# Antibody Fv edits against a DUF1541 domain-containing protein from Melissococcus plutonius

Target sequence: MGKLKVGDQVILKADHMPGMKGAKASIIAAKLSNVYQITYTPTNGDSQVTHHKWIIQEEIRKAPKENYLLPSGYEFTCLATHMPHMYLSKAIIENGRFDIAYQVVYEPVNGGGKLMQHKWFIDEEFDMPK

Starting Fv, with each chain numbered sequentially: VH: EVQLQESGPSLVKPSQTLSLTCSVTGDSITSNYWSWIRKFPGNKLEYMGYIELDGSTFYHPSLKSRISITRDTSKNQHYLQLSSVTTEDTATYYCANLLRDYWGEGTLVTVSA VL: DIVLTQSPATLSVTPGDSVSLSCRASQSIDDSLHWYQQKSHESPRLLIKYADERVSGIPSRFSGSGSGTDFTLSINSVETEDFGMYFCQQALSRHRTFGGGTKLEIK

Here is the predicted structure of the unmutated complex.
Amino acid sequence: MGKLKVGDQVILKADHMPGMKGAKASIIAAKLSNVYQITYTPTNGDSQVTHHKWIIQEEIRKAPKENYLLPSGYEFTCLATHMPHMYLSKAIIENGRFDIAYQVVYEPVNGGGKLMQHKWFIDEEFDMPK
Amino acid sequence: EVQLQESGPSLVKPSQTLSLTCSVTGDSITSNYWSWIRKFPGNKLEYMGYIELDGSTFYHPSLKSRISITRDTSKNQHYLQLSSVTTEDTATYYCANLLRDYWGEGTLVTVSA
Amino acid sequence: DIVLTQSPATLSVTPGDSVSLSCRASQSIDDSLHWYQQKSHESPRLLIKYADERVSGIPSRFSGSGSGTDFTLSINSVETEDFGMYFCQQALSRHRTFGGGTKLEIK
Repeated sequence: MGKLKVGDQVILKADHMPGMKGAKASIIAAKLSNVYQITYTPTNGDSQVTHHKWIIQEEIRKAPKENYLLPSGYEFTCLATHMPHMYLSKAIIENGRFDIAYQVVYEPVNGGGKLMQHKWFIDEEFDMPK
Repeated sequence: EVQLQESGPSLVKPSQTLSLTCSVTGDSITSNYWSWIRKFPGNKLEYMGYIELDGSTFYHPSLKSRISITRDTSKNQHYLQLSSVTTEDTATYYCANLLRDYWGEGTLVTVSA
Repeated sequence: DIVLTQSPATLSVTPGDSVSLSCRASQSIDDSLHWYQQKSHESPRLLIKYADERVSGIPSRFSGSGSGTDFTLSINSVETEDFGMYFCQQALSRHRTFGGGTKLEIK
């Protein structure tokens, strides 16, 4: 992936939401942090969600020192609001890395032009615009 | 293509401040984080610290009292300053981005009377 | 501090030999271990990230294994271009630490 900064145009490879894969997006925030894949239990009683990518250190309630990655299996209360019923859910770290996390605004494929925001992505989840 | 190049004096006297420049081409320095690493005689590598997207810095605790990493975004450069050097600071200094595996060519700095 | 101990310090081999380089961490670092190669007069180059993920463009003769405290870099059928220094690096903490290196040299 080439240079990525706030304002850049990218194509989303991820499919976290309807119409996301292949959508045109603009980067609206970038943050260096510990970035984690998690398992969480939605607060509404829905089935556990596994392999969710990505949340950042700042979204982990009462997290210990930021200088170290949290280990796999670490249990926490999730403060992220990225998905329905995620806020205050019980969650478990699957893996992590120190990386730049990006927030985007995107137009879902076949979404009628409505712009959506979503976080967090890493550069591996972007393609260059056509 | 992103390229990094270190520059600065190759010889510094003890007790002086070592000052190095990293020039970045091919990307904006506000789009990433940028580290300094040094390699001592005998092939020991030491991570020194970084400057990130918003200008915030992180320094290795062993260097915190002597190190400063700064930047000039209009020149697309970042800088290493290491104060009160001794002969033990003789090393090849690299600027780098460890997430993307970008490295400069390295510059040898000798601290000698 | 997380200390990485690499062994052997020097490994003398003939091209075509297969070798293994060891890195041991002073505490568990899960899979947060990277391997770098540095040839004479060159900058380091990342070979393997997160213990076993080969970086794009790195020849398949390089592979990594291990987790926790014990890690191995394997080179299957060493080529003349492979001689140089090999360093492991832990990425569990932001103040990364490197192992002391293994010199791979021609016998």

All structures were predicted, and every binding outcome was computed from them rather than measured.

## Round 1: heavy Ser31→Tyr

The predicted outcome of heavy Ser31→Tyr for engagement of the target was a large loss. The serine, in CDR-H1, had only grazed target Leu4, Lys5 and Ile100, and the variant could not be docked reliably. An aromatic ring may have been too bulky for this site. The starting Fv remained the parent sequence.

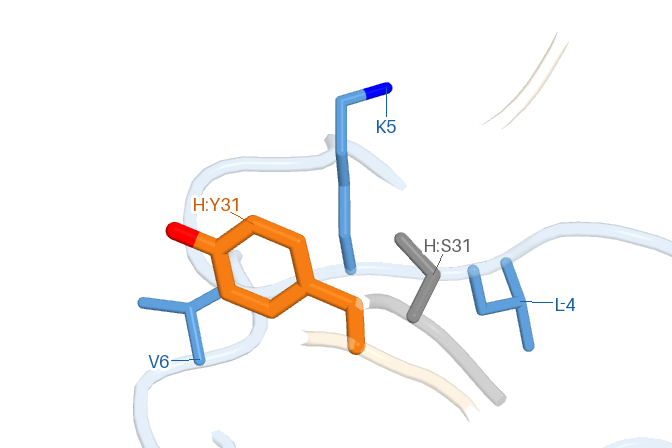
Heavy Ser31→Tyr near target Leu4, Lys5 and Val6, with the old side chain in gray, the new one in orange and target residues in blue. The close-ups each come from a single predicted structure, whose polar contacts are dashed; only those that persist from model to model count as bonds in the text.

## Round 2: heavy Asp27→Asn, Ser31→Lys and Glu52→Asp; light Leu92→Ile

For these edits together, the computed binding verdict was strongly unfavorable. In the parent sequence, heavy Asp27 lay against target Lys3, heavy Glu52 against target Leu32 and light Leu92 against target Tyr68. The variant had no dependable binding mode and was dropped. Placing a lysine near target Lys5 may have caused crowding or repulsion, although no edit could be singled out.

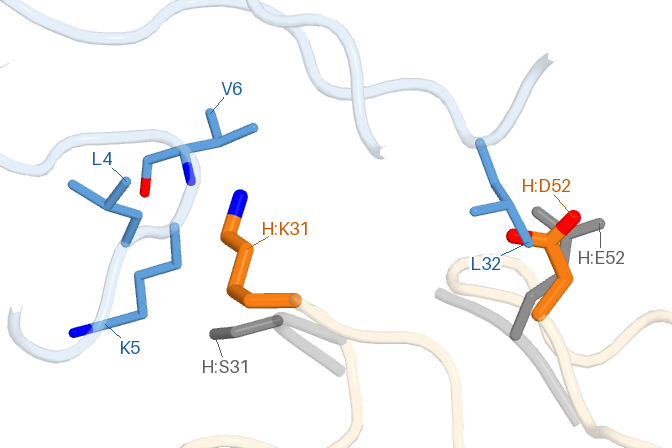
Heavy Ser31→Lys and Glu52→Asp overlaid on the parent pose, with target Leu4, Lys5, Val6 and Leu32.

## Round 3: heavy Ser31→Tyr, Tyr33→Trp and Arg100→Lys; light Tyr50→Asp

This variant was predicted to lose much of its affinity and was discarded. Heavy Tyr33 had rested on target Leu32 and Phe98, heavy Arg100 had formed salt bridges with target Asp99 and Asp123, and light Tyr50 had lain against target Arg97. No credible complex emerged. Because Ser31→Tyr had produced a similar loss alone, the result said little about the other edits.

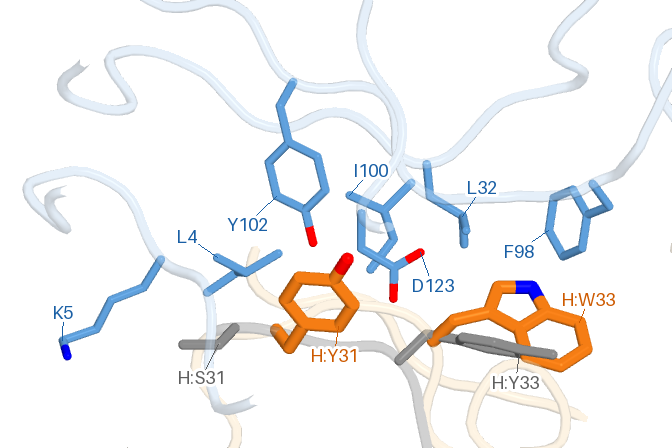
Heavy Ser31→Tyr and Tyr33→Trp overlaid on the parent pose, with target residues including Leu4, Lys5, Leu32 and Phe98.

## Round 4: light Leu92→Ile

Taken on its own, light Leu92→Ile appeared binding-neutral in the model and was not adopted. The CDR-L3 residue shifted its packing from target Tyr68 to Leu69 while keeping its main-chain hydrogen bond to Leu69. Elsewhere, heavy Arg100 lost its salt bridge to target Asp99, gained a hydrogen bond to target Tyr102 and packed against target Asp123. Exchanging one aliphatic side chain for another apparently traded contacts of similar value.

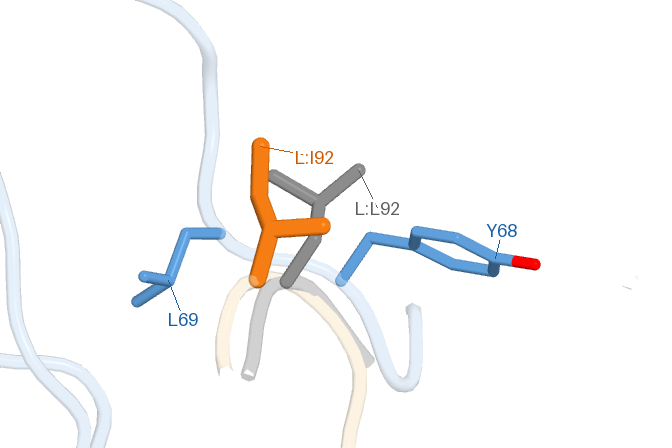
Light Leu92→Ile beside target Tyr68 and Leu69.

## Round 5: heavy Ser31→Asn, Phe58→Asn and Leu98→Arg; light Arg94→Pro

With these edits, predicted affinity fell far below that of the parent sequence, which was retained. Light Arg94 had hydrogen-bonded to target Asn34 and the backbones of target Glu66 and Asn67, and had leaned on target Asn67 and Phe98. Heavy Ser31 and Phe58 had made only marginal contact, and heavy Leu98 nothing consistent. The variant's placement was uncertain. Proline lacks both arginine's long polar side chain and a backbone NH, making it a plausible but unproven cause.

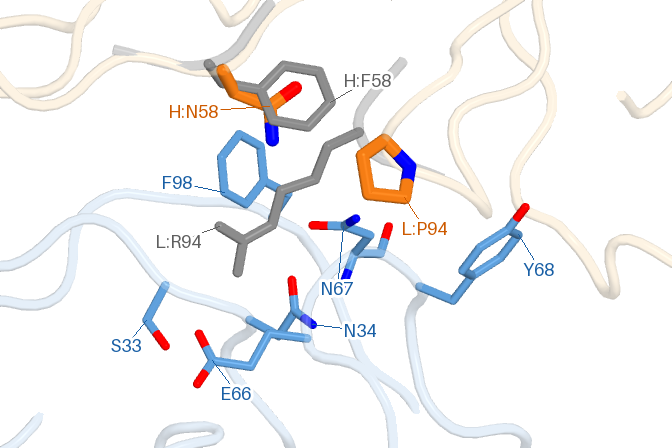
Light Arg94→Pro and heavy Phe58→Asn overlaid on the parent pose, with target residues including Asn34, Glu66, Asn67 and Phe98.

## Round 6: light Ala91→His

The modelled outcome of light Ala91→His was a large loss of binding, and the edit was rejected. The CDR-L3 alanine had just brushed target Leu69, whereas the histidine variant yielded no reliable complex. The small methyl group probably occupied a space that could not accommodate an imidazole ring.

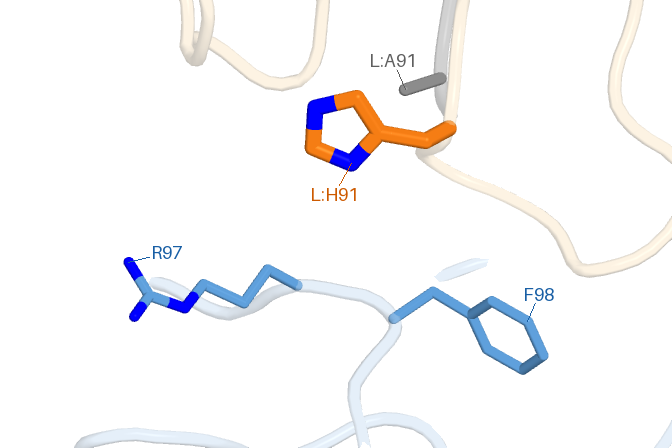
Light Ala91→His near target Arg97 and Phe98.

## Round 7: heavy Phe58→Leu

For heavy Phe58→Leu, the predicted binding verdict was favorable, and the variant became the parent sequence. Both side chains at this CDR-H2 position only skimmed target Asn67, so direct contact did not explain the gain. Heavy Asn32 came to rest against target Ile100, while heavy Arg100 lost its salt bridge to target Asp99. The smaller side chain may have let the Fv settle differently.

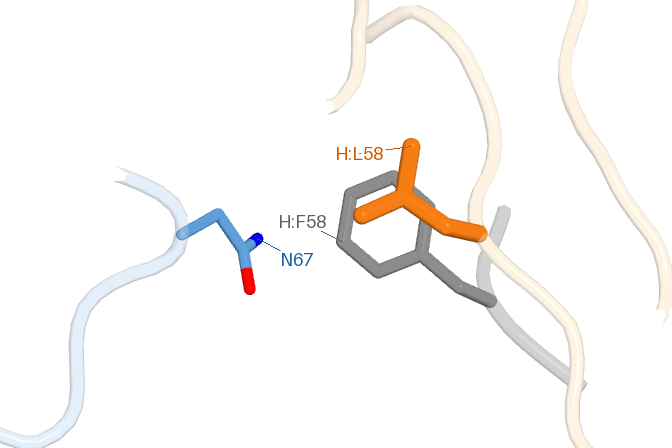
Heavy Phe58→Leu near target Asn67.

## Round 8: heavy Asn32→Thr

The heavy Asn32→Thr variant was predicted to keep its affinity, and the parent sequence was unchanged. Asparagine had packed against target Ile100, which threonine only just reached. This CDR-H1 contact therefore seemed to contribute little in this background.

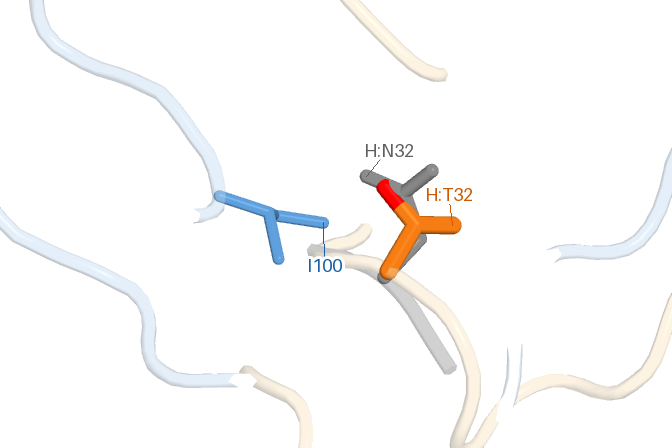
Heavy Asn32→Thr beside target Ile100.

## Round 9: heavy Tyr33→Leu; light Leu92→Tyr

Taken together, these edits appeared to favor binding in the model, and both entered the parent sequence. Heavy Leu33 preserved the contacts with target Leu32 and Phe98, showing that this hydrophobic patch did not require an aromatic partner here. Light Tyr92 covered both target Tyr68 and Leu69, kept the main-chain hydrogen bond and added a further bond to the Leu69 backbone.

Heavy Leu99 also gained contact with target Phe98 and light Asp30 hydrogen-bonded to target Ser72, while heavy Asn32 loosened from target Ile100. Tyrosine's broad ring and hydroxyl offered a plausible explanation for the gain, but neither edit was tested alone.

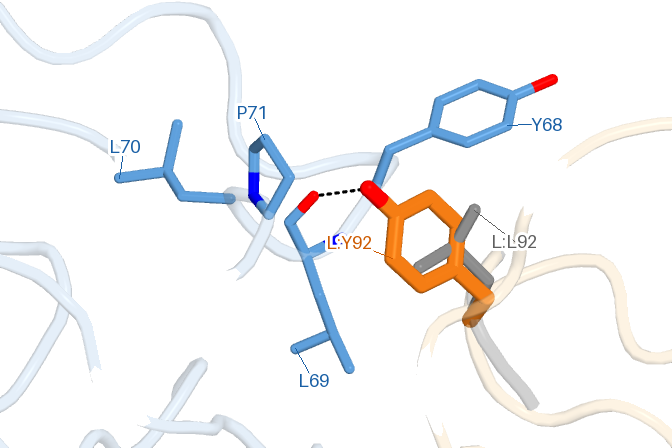
Light Leu92→Tyr with target Tyr68, Leu69, Leu70 and Pro71.

## Round 10: heavy Glu52→Met; light Tyr50→Phe, Tyr92→Trp and Arg94→Lys

With this set, computed affinity decreased sharply relative to the parent sequence, and none of the edits was kept. Heavy Glu52 had contacted target Leu32, light Tyr50 target Arg97, and light Tyr92 target Tyr68 and Leu69. Light Arg94 had by then added a salt bridge to target Glu66. No trustworthy pose remained. Lysine keeps the charge but not arginine's hydrogen-bonding geometry, and tryptophan is larger than tyrosine, so either light-chain edit could have disrupted the CDR-L3 contacts.

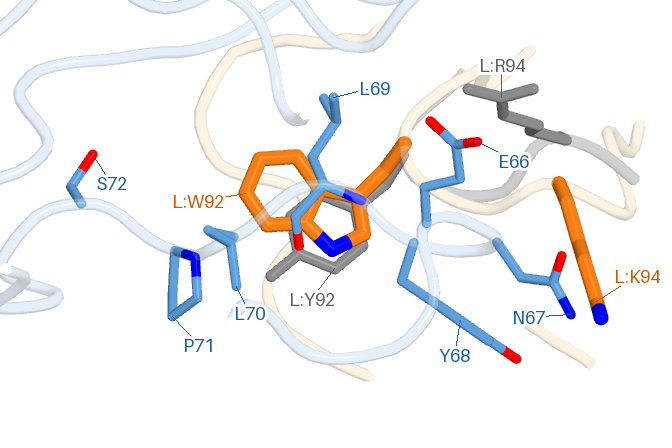
Light Arg94→Lys and Tyr92→Trp overlaid on the parent pose, with target Glu66 through Ser72.

## Round 11: heavy Asn32→Thr

The predicted outcome of heavy Asn32→Thr on the updated parent sequence was a large loss, and it was not adopted. Asparagine had been only in glancing contact with target Ile100, yet the variant could not be placed reliably. The contacts did not explain the contrast with round 8, which may have reflected the changed neighbor at heavy position 33 or uncertainty in the prediction.

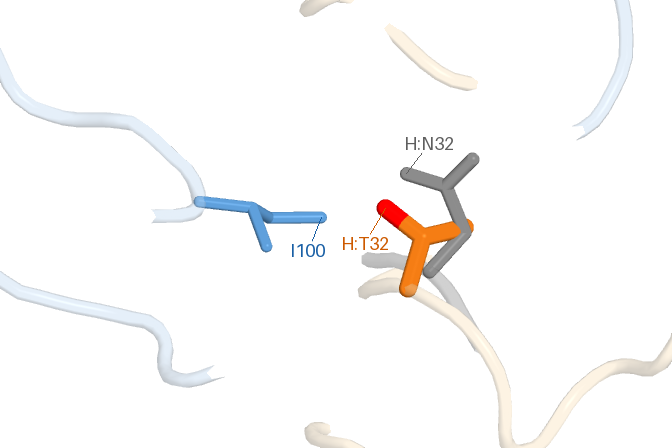
Heavy Asn32→Thr overlaid on the parent pose, with target Ile100.

## Round 12: heavy Leu33→Gly

For heavy Leu33→Gly, the modelled binding verdict was strongly unfavorable, so leucine stayed. It had sat against target Leu32 and Phe98, and without it no convincing complex formed. Glycine presumably left this hydrophobic patch uncovered and may also have made the backbone more flexible.

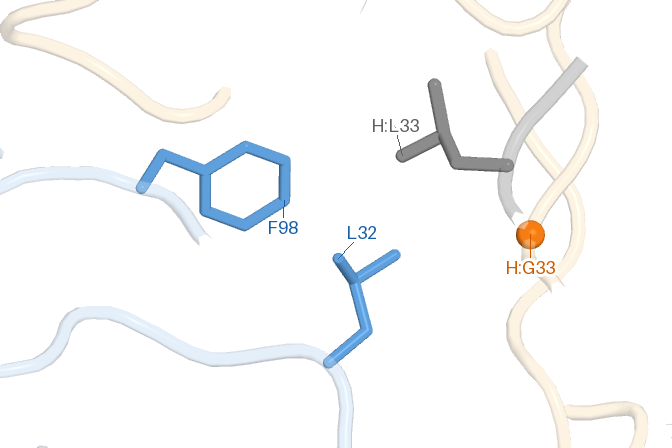
Heavy Leu33→Gly opposite target Leu32 and Phe98.

## Round 13: heavy Asn32→Thr and Ser56→Gly; light Asp31→Asn and His95→Leu

This variant was predicted to gain affinity and became the parent sequence with all four edits. Heavy Thr32 grazed target Ile100 as asparagine had, and the other positions made no persistent target contact before or after. The contacts thus left the gain unexplained, although changes in loop shape or overall charge were possible. Asn32→Thr had now appeared in neutral, unfavorable and favorable variants and could not be credited individually.

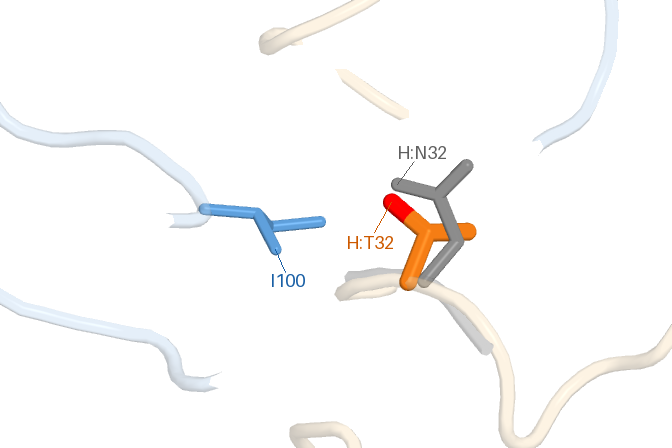
Heavy Asn32→Thr near target Ile100.

## Round 14: heavy Leu33→Gly

Taken on its own, heavy Leu33→Gly appeared to disfavor predicted binding, less severely than in round 12, and was again rejected. Position 33 lost its hold on target Leu32 and Phe98. Heavy Tyr50 also came away from target Leu32, heavy Ser31 left target Lys5, and heavy Leu53 moved from target Ala30 to Leu32. These shifts suggested that a side chain at position 33 supported the surrounding packing as well as its own.

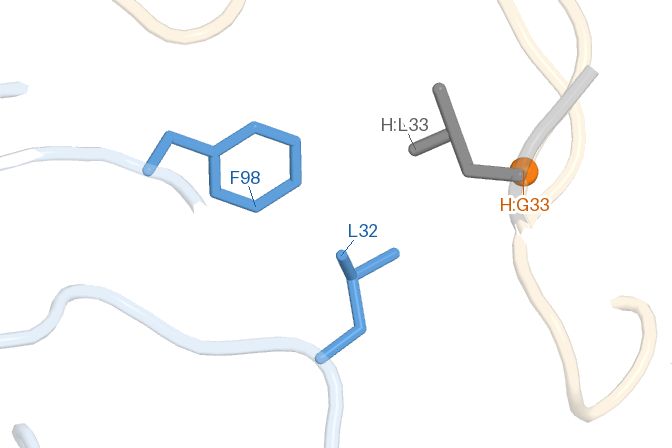
Heavy Leu33→Gly with target Leu32 and Phe98.

## Round 15: heavy Asp27→Asn and Leu53→Thr

With these edits, predicted affinity roughly matched that of the parent sequence, which was retained. Heavy Asn27 still lay against target Lys3, suggesting that the negative charge was dispensable. Heavy Thr53 gave up leucine's contacts with target Ala30 and Ile100 and only brushed target Leu32. Heavy Ser31, Tyr50 and Leu99 lost packing against target Lys5, Leu32 and Phe98, respectively, while light Asp30 drew closer to target Ser72. The contacts did not explain why these losses cost so little.

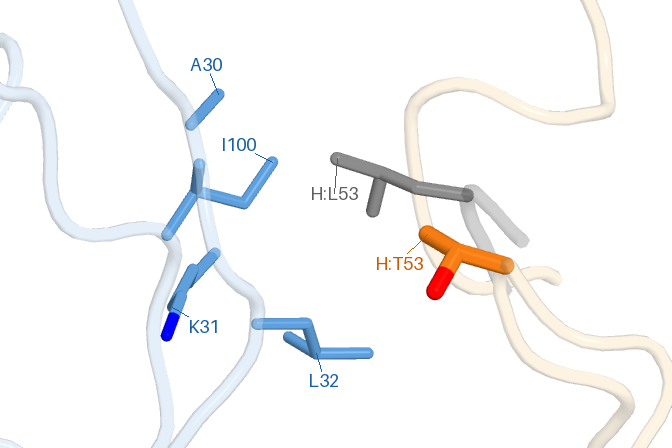
Heavy Leu53→Thr with target Ala30, Lys31, Leu32 and Ile100.

## Final design and target preferences

The best design came from round 13 and was predicted to bind far better than the starting Fv, with a confidently modelled interface. It carried heavy Asn32→Thr, Tyr33→Leu, Ser56→Gly and Phe58→Leu, together with light Asp31→Asn, Leu92→Tyr and His95→Leu.

Final Fv: VH: EVQLQESGPSLVKPSQTLSLTCSVTGDSITSTLWSWIRKFPGNKLEYMGYIELDGGTLYHPSLKSRISITRDTSKNQHYLQLSSVTTEDTATYYCANLLRDYWGEGTLVTVSA VL: DIVLTQSPATLSVTPGDSVSLSCRASQSIDNSLHWYQQKSHESPRLLIKYADERVSGIPSRFSGSGSGTDFTLSINSVETEDFGMYFCQQAYSRLRTFGGGTKLEIK

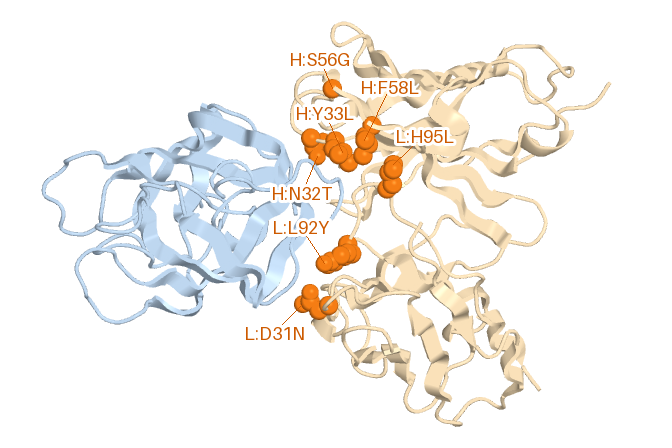
The final complex, with the target in pale blue, the Fv in pale orange and side chains that differ from the start as orange spheres.

The predictions favored hydrophobic coverage of target Leu32 and Phe98, supplied by heavy Leu33, Tyr50 and Leu99. Along target Asn67 to Leu69, they favored main-chain hydrogen bonds from CDR-L3, with tyrosine at light 92 covering Tyr68 and Leu69 and arginine at light 94 reaching Asn34 and Phe98. Complementary charges completed the modelled interface: heavy Arg100 with target Asp123, light Lys49 with target Glu124, and light Glu53 with target Arg97. These pairs were not tested individually.

The predictions also favored small residues at heavy 31 and light 91, and leucine over phenylalanine at heavy 58, while heavy 27 and 53 tolerated a joint change. They argued against bulky rings at heavy 31 or light 91, against glycine at heavy 33 and, less conclusively, against replacing light Arg94.